Side-chain swaps in a minibinder against bacterial ribulose-6-phosphate epimerase

The target is a bacterial ribulose-6-phosphate epimerase: MANFIIELSIHAEVLNGLAFRLIDKIHDAGLKAGVVLNPETPVSTIFPYIDLLDKVTIMTVDPGFAGQRFLESTLYKIQELRQLRVQNGYHYIIEMDGSSSRKTFKQIDVAGPDIYVIGRSGLFGLDDDIAKAWDICSRDYEEMTGKTMPIK

The starting binder is: SIKDAAEELARDILGEFIDLDDLDIDVLVISTDDPEPPFIASGYSLEDIELDGDQISVFITVSEV

Backbone model:
Amino acid sequence: MANFIIELSIHAEVLNGLAFRLIDKIHDAGLKAGVVLNPETPVSTIFPYIDLLDKVTIMTVDPGFAGQRFLESTLYKIQELRQLRVQNGYHYIIEMDGSSSRKTFKQIDVAGPDIYVIGRSGLFGLDDDIAKAWDICSRDYEEMTGKTMPIK
Amino acid sequence: SIKDAAEELARDILGEFIDLDDLDIDVLVISTDDPEPPFIASGYSLEDIELDGDQISVFITVSEV
């Protein structure tokens, strides 16, 4: 029987002054706690509780629209988060979400998130067969970055 | 289902603090040996296949409606 790791991420814009209590409650429940930053939300928004976070997600597109235009300026937040983590010993992982595909893999790789979220344009739209779609995606990633996509 | 259970858990935790009518809850379930894999497929569902890893990751994202 598989073990479960459950992570609860909340858009920072929804926390509305409740961040410390919500993060404590999430951790008391045995879950990992994350936050999501919309494109216009600066990293400084999470500074008061950043040391408590297990994950930070950077939206690289405007939320709610699949295939939305990739917003290159959001990549600077990923770089900022990496620097802050090293400088302060924070423990969060850095995730990006939005228009991960062959067209953007190189830019995203240079920015250096720990996790890519991939949807239709970068994976599911490549082939109706999910196994074939992953094969294409893996080749795209290797071609654009020079790195092997981790396989299972 | 795992998705239904995860959503209910998120609502239980959040309901003390946030009006649940203002929330969208999205649940992504993946099977992995690595709890923090470098690639996550949005909308990928667990299939009835053997899980080789010790880990099933459930990512719950909450946003304003």

None of these binders has been made or tested; all structures and binding effects are computed.

The first candidate carries Q55->D, and its predicted binding is impaired. The binder's Q55 lies on strand 3, against the target's I5. Aspartate is shorter and charged, probably a poorer neighbor for isoleucine, but the variant has no reliable pose in which to check that. The starting sequence remains the working design.

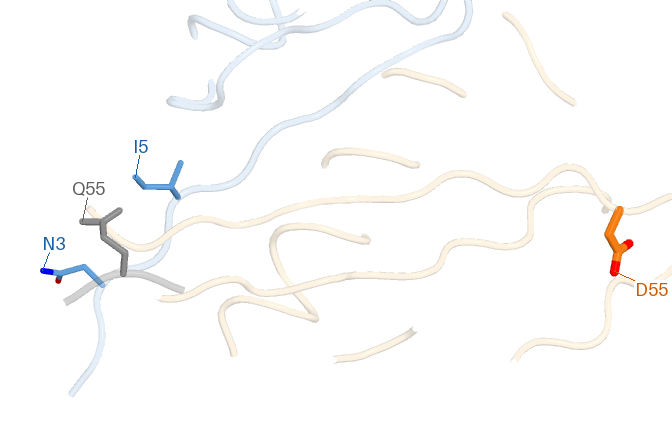
Q55->D laid onto the earlier pose near the target's N3 and I5, with the old side chain gray, the new one orange and target residues blue. Here and below, any dashes link polar atoms that lie close in one sampled model; the text follows the consensus of the predictions, so the two can differ.

The V58->M variant is expected to lose affinity. Also on strand 3, the binder's V58 makes backbone hydrogen bonds with the target's I5 and E7 and rests against its I6. A compact, beta-branched residue suits such strand pairing, and methionine may fit less well, though again the pose is uncertain. Valine stays.

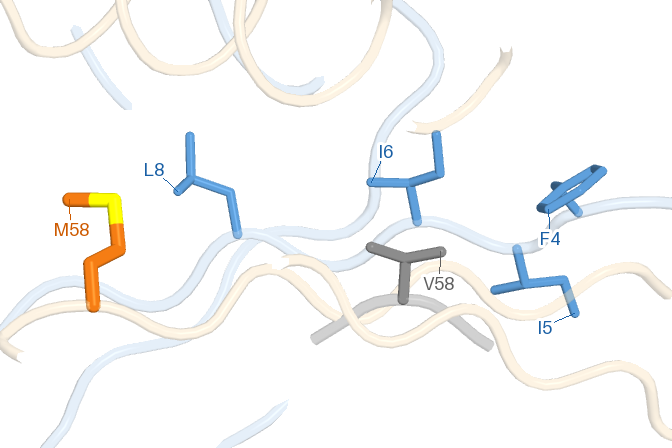
V58->M laid onto the earlier pose, with the target's F4, I5, I6 and L8.

After P38->K, modelled binding is far better than that of the working design. In the loop before strand 2, the binder's proline has a backbone hydrogen bond to the target's Y116 and touches its P150. Lysine keeps both, lays its long chain against Y116 and adds a hydrogen bond to the backbone of the target's P113. That extra reach and hydrogen bonding plausibly secure the entrance to the strand. Elsewhere, the binder's F17 and L23 pick up the target's L18 and V14, respectively, while the binder's E36 leaves the target's I93. This becomes the working design.

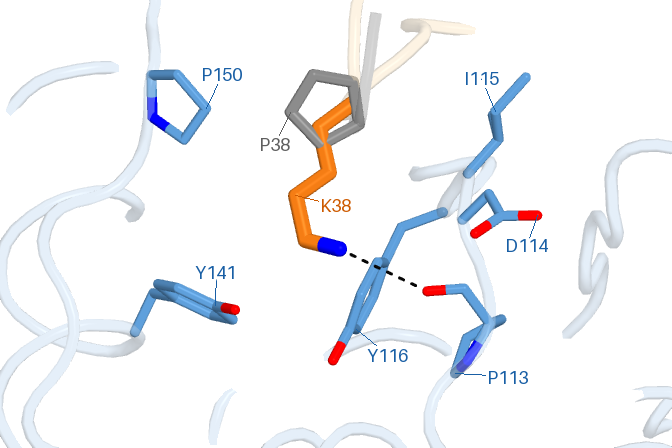
P38->K among the target's P113, D114, I115, Y116, Y141 and P150.

With E16->D installed, the binder is predicted to be much inferior. Glutamate and aspartate at this helix 1 position both form a salt bridge with the target's K25, so charge alone is not enough. The binder's F17 and I18 lose the target's L18, which suggests that the shorter acid holds its bridge at some cost to neighboring packing. E16 is retained.

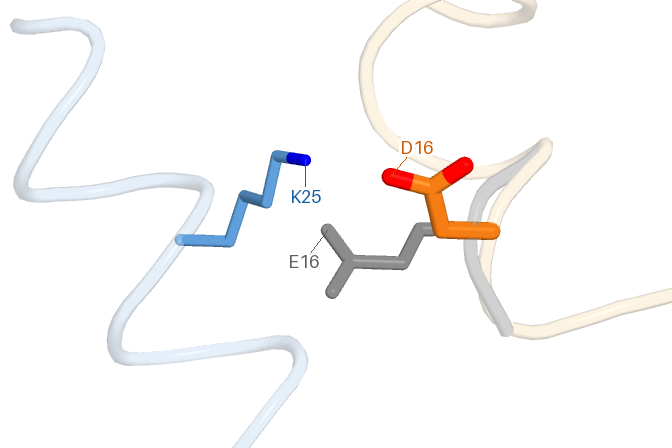
E16->D beside the target's K25.

G43->Q should leave binding about unchanged, according to the prediction. This binder loop position only grazes the target's F124, as glycine or as glutamine. The binder's adjacent S42 gains a hydrogen bond to the backbone of the target's I118, without evident benefit, and the swap is not kept.

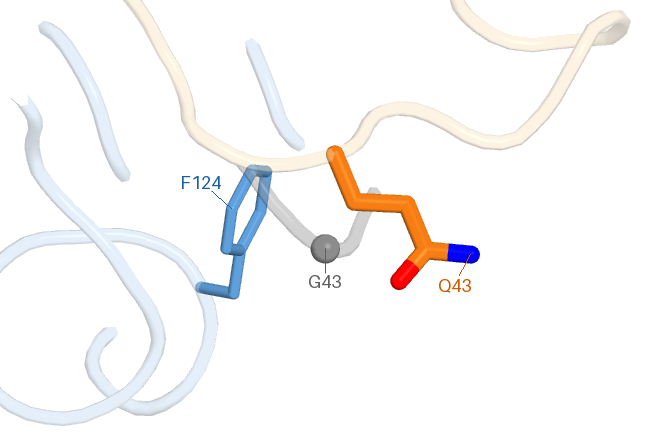
G43->Q near the target's F124.

The computed effect of F17->D/F39->V is strongly unfavorable. On helix 1, the binder's F17 covers the target's L18, R21, L22 and K25; aspartate forms salt bridges with R21 and K25 and still touches L22, but gives up L18. On strand 2, the binder's F39 nestles among the target's Y116, I118, W134, Y141, M149 and P150, of which valine reaches only I118, W134 and M149. The new charge pairs apparently cannot repay the lost nonpolar surface, though the cost cannot be divided between the swaps. Both are dropped.

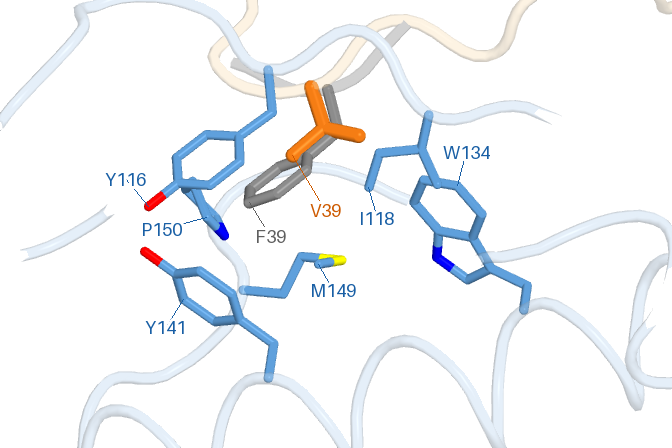
F39->V with the target's Y116, I118, W134, Y141, M149 and P150.

Predicted binding under S63->T is severely impaired. Near the end of strand 3, the binder's serine sits against the target's H11, whereas threonine finds no lasting contact. More distant packing also goes, between the binder's I18, L23 and F39 and the target's L18, V14 and W134, respectively. The added methyl may disturb how the strand seats, but the contacts hardly explain so large a penalty. Serine stays.

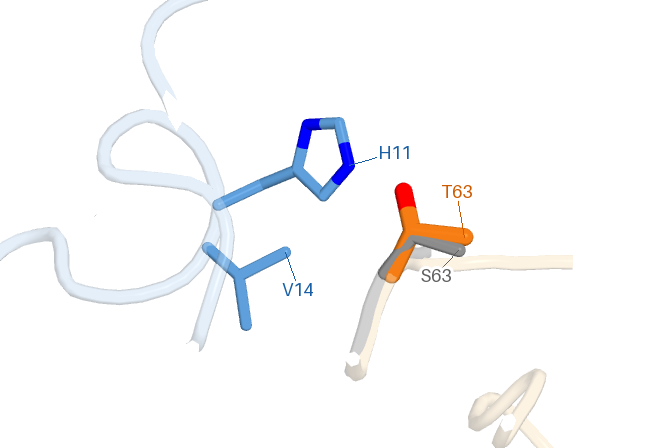
S63->T near the target's H11 and V14.

The I18->Y/E64->R variant gains affinity in the model. In the loop after helix 1, the binder's isoleucine touches the target's L18. Tyrosine spreads across the target's V14, L18 and L22 and hydrogen-bonds to the V14 backbone, while the binder's L23 loses its hold on V14. A ring with a polar tip suits a greasy patch bordered by accessible backbone. The binder's position 64 only brushes the target's E13 and V14 before and after, so tyrosine looks the likelier contributor, though neither swap is tried alone. Both enter the working design.

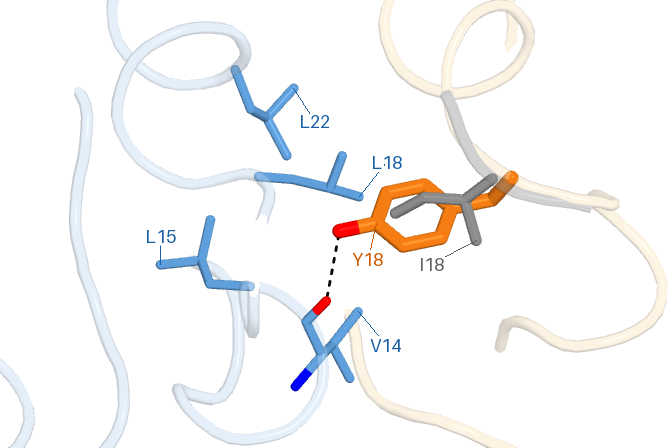
I18->Y with the target's V14, L15, L18 and L22.

After K38->E/F39->A, binding is predicted to be far worse than that of the working design. The binder's K38 and F39 normally grip the target around Y116 and P150, but neither replacement holds a stable contact. The binder shifts, and its I40 loses both its packing on the target's I115 and its backbone bond to Y116. Reversing a charge while removing the adjacent ring seems to unseat strand 2, and the pair is discarded.

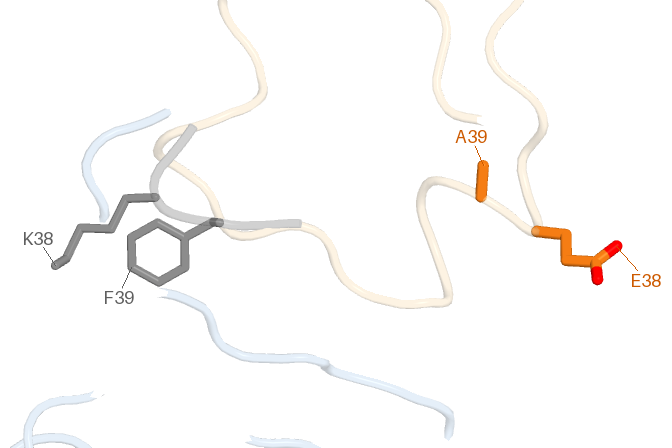
K38->E/F39->A with the old binder laid onto the new pose, and no target residue near enough to draw.

With A10->Q/F39->L, the model gives a much inferior binder. Position 10, on the binder's helix 1, skims the target's L8 with either side chain. Leucine at 39 keeps the target's I118 and P150 and adds I151, but misses Y116, Y141 and M149. The binder's K38 also stops packing against Y116. Being hydrophobic may not suffice at 39 without enough reach, although the glutamine could share the blame. Neither swap is kept.

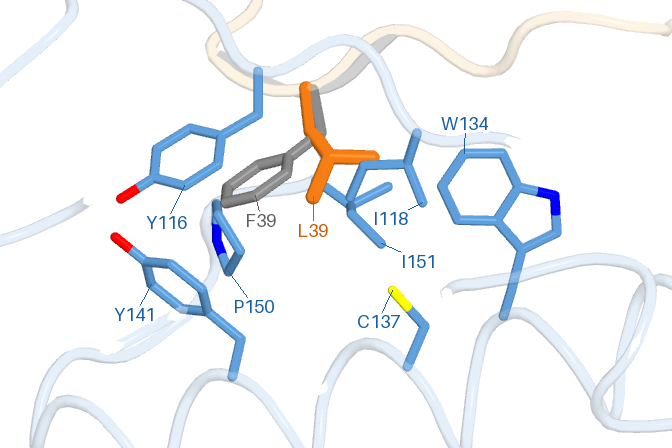
F39->L with the target's Y116, I118, W134, C137, Y141, P150 and I151.

I expect from the model that D48->E/S57->R leaves binding much as it is. The binder's loop position 48 has no persistent target contact with either acid. On strand 3, its S57 scarcely meets the target's I5, while arginine lies along I5 and forms a salt bridge with the target's E7. These sensible-looking contacts bring no clear gain, so the working design stands.

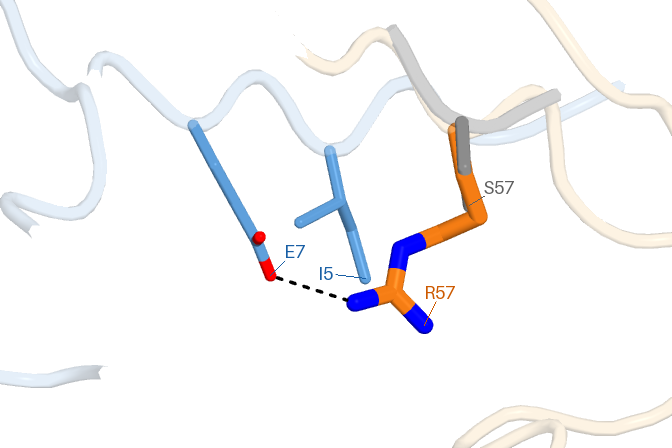
S57->R with the target's I5 and E7.

The computed effect of G43->D is essentially nil. Like glycine and glutamine, aspartate makes only glancing contact with the target's F124. This binder position seems to tolerate a polar or charged side chain because it contributes so little to the interface. Glycine remains.

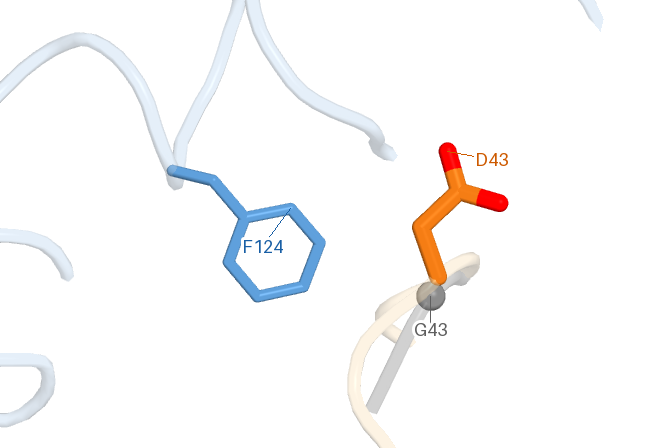
G43->D near the target's F124.

Under V58->Y, modelled binding is impaired. Tyrosine preserves valine's backbone bonds to the target's I5 and E7 and its packing against I6, and also reaches the target's F4. But helix 1 repacks: the binder's I13 loses the target's L8, and the binder's L14 moves from the target's L22 to L8. Taken with methionine, this suggests that larger side chains crowd position 58, so valine is kept.

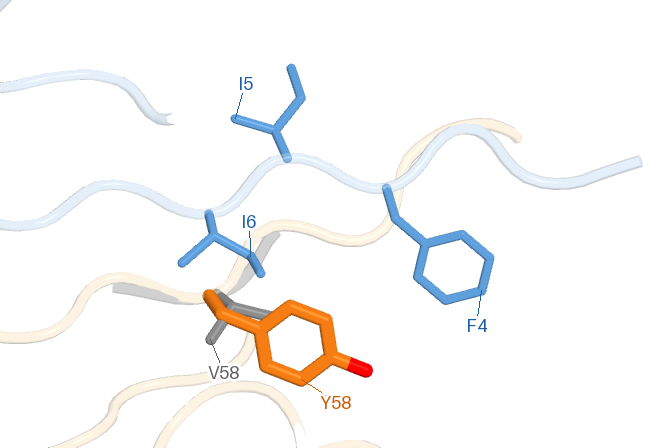
V58->Y with the target's F4, I5 and I6.

The E16->R/F39->Q variant is predicted to lose a great deal of affinity. Arginine replaces the binder's salt bridge to the target's K25 with a close pair of positive charges. Glutamine abandons the nonpolar pocket that F39 fills and merely skirts the target's D114 and I115. The binder's K38 and I40 also lose their respective holds on the target's Y116 and I115. Either swap could plausibly do the damage, and both are set aside.

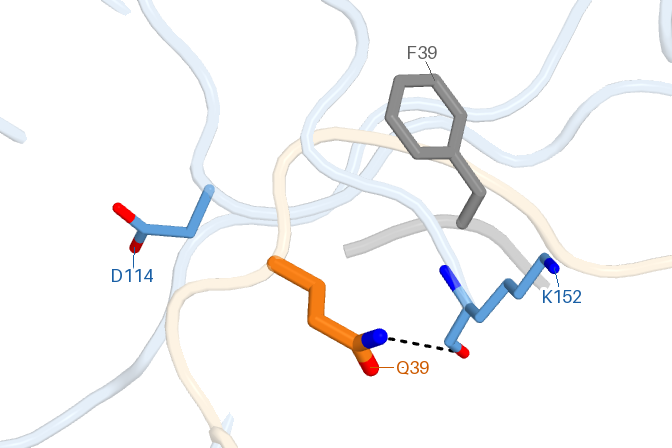
F39->Q with the old binder laid onto the new pose, showing the target's D114 and K152.

After I13->V/F39->M, predicted binding is on par with that of the working design. On the binder's helix 1, valine keeps isoleucine's contact with the target's K25 and trades L8 for I26. Methionine retains the target's Y116, I118, Y141 and M149, loses P150 and adds F105 and W134. Unlike the other replacements at 39, it still reaches both tyrosines, so a long, flexible, nonpolar chain can apparently stand in for the ring, at least alongside V13. The working design is unchanged.

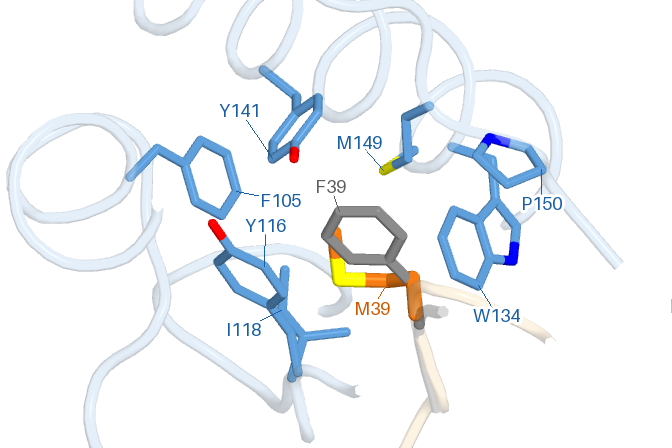
F39->M among the target's F105, Y116, I118, W134, Y141, M149 and P150.

With I40->G/S63->F installed, the binder is computed to be inferior. Glycine keeps strand 2's backbone bonds to the target's Y116 and I118 but has no side chain to cover I115. The pose shifts, and the binder's position 63 leaves the target's H11 for I5, I93 and I115, with a backbone bond to I5. The binder's Y18 also stops packing against the target's V14 and L22. The new phenylalanine contacts thus seem to reflect a displaced strand 3 rather than an addition to the existing interface. Neither swap carries forward.

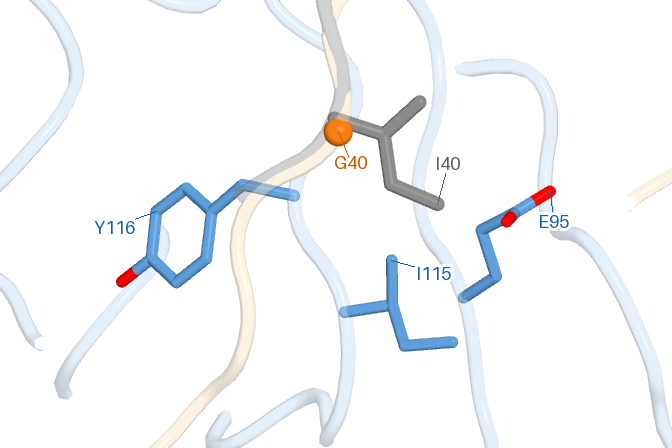
I40->G with the target's E95, I115 and Y116.

The prediction for A10->K/P37->I is that it greatly weakens binding. The binder's A10 on helix 1 and P37 in the loop only lightly touch the target's L8 and I115, respectively, and the variant has no dependable pose. Lysine may crowd the helix, or proline may be needed to shape the loop, but the contacts cannot tell us. Both original residues stay.

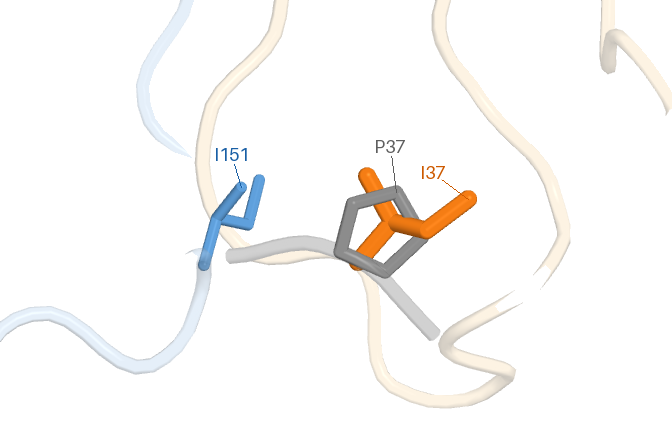
P37->I near the target's I151.

The modelled effect of S57->R alone is about neutral. Arginine again turns a slight touch on the target's I5 into packing and bridges to its E7, and the binder's I60 gains contact with the target's I6. An exposed salt bridge may barely repay the cost of shedding water and fixing a flexible chain. The matching outcome also suggests that D48->E mattered little earlier. The swap is not adopted.

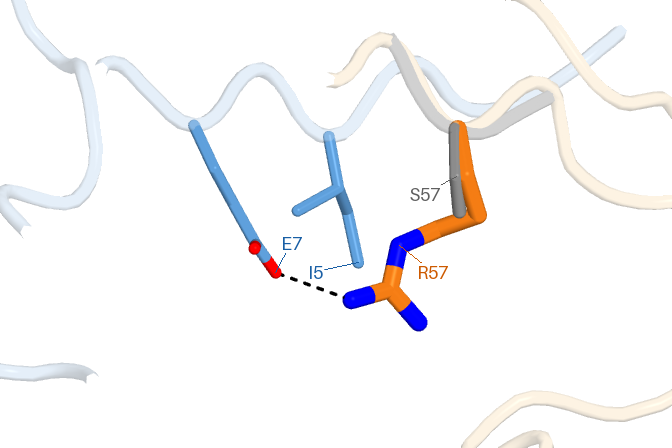
S57->R on its own, with the target's I5 and E7.

The best design overall carries I18->Y/P38->K/E64->R, has a confidently modelled interface and is predicted to bind far better than the start: SIKDAAEELARDILGEFYDLDDLDIDVLVISTDDPEPKFIASGYSLEDIELDGDQISVFITVSRV

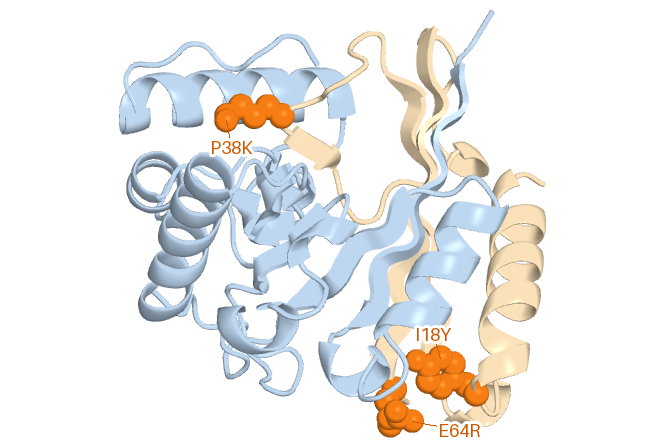
The final complex, with the target pale blue, the binder pale orange and side chains that differ from the start as orange spheres.

For this target, the predictions favor a binder that pairs backbones along two edges: strand 3 with the target's N3 to H11, and strand 2 and its flanking residues with the target's Y116 and I118. On the first, they favor the binder's glutamine at 55, compact valine at 58 and small serine at 63. On the second, lysine at 38 has the clearest support, as it packs and reaches target backbone. Binder position 39 appears to need a large nonpolar group, phenylalanine or perhaps methionine, and 40 probably benefits from covering the target's I115, though both were changed only in pairs.

Around helix 1, the predictions favor glutamate at 16 for the target's K25 and, less certainly, phenylalanine at 17 and tyrosine at 18 over the target's nonpolar patch around L18 and L22. Binder positions 43, 48 and 57 tolerate the swaps tried but offer no predicted gain. The changes to avoid are shortening the acid at 16, enlarging 58 or 63 and putting aspartate at 55. The paired swaps also argue against a positive charge at 16, an acid at 17 or 38, a short or polar residue at 39, and added bulk at 10 or loss of proline at 37.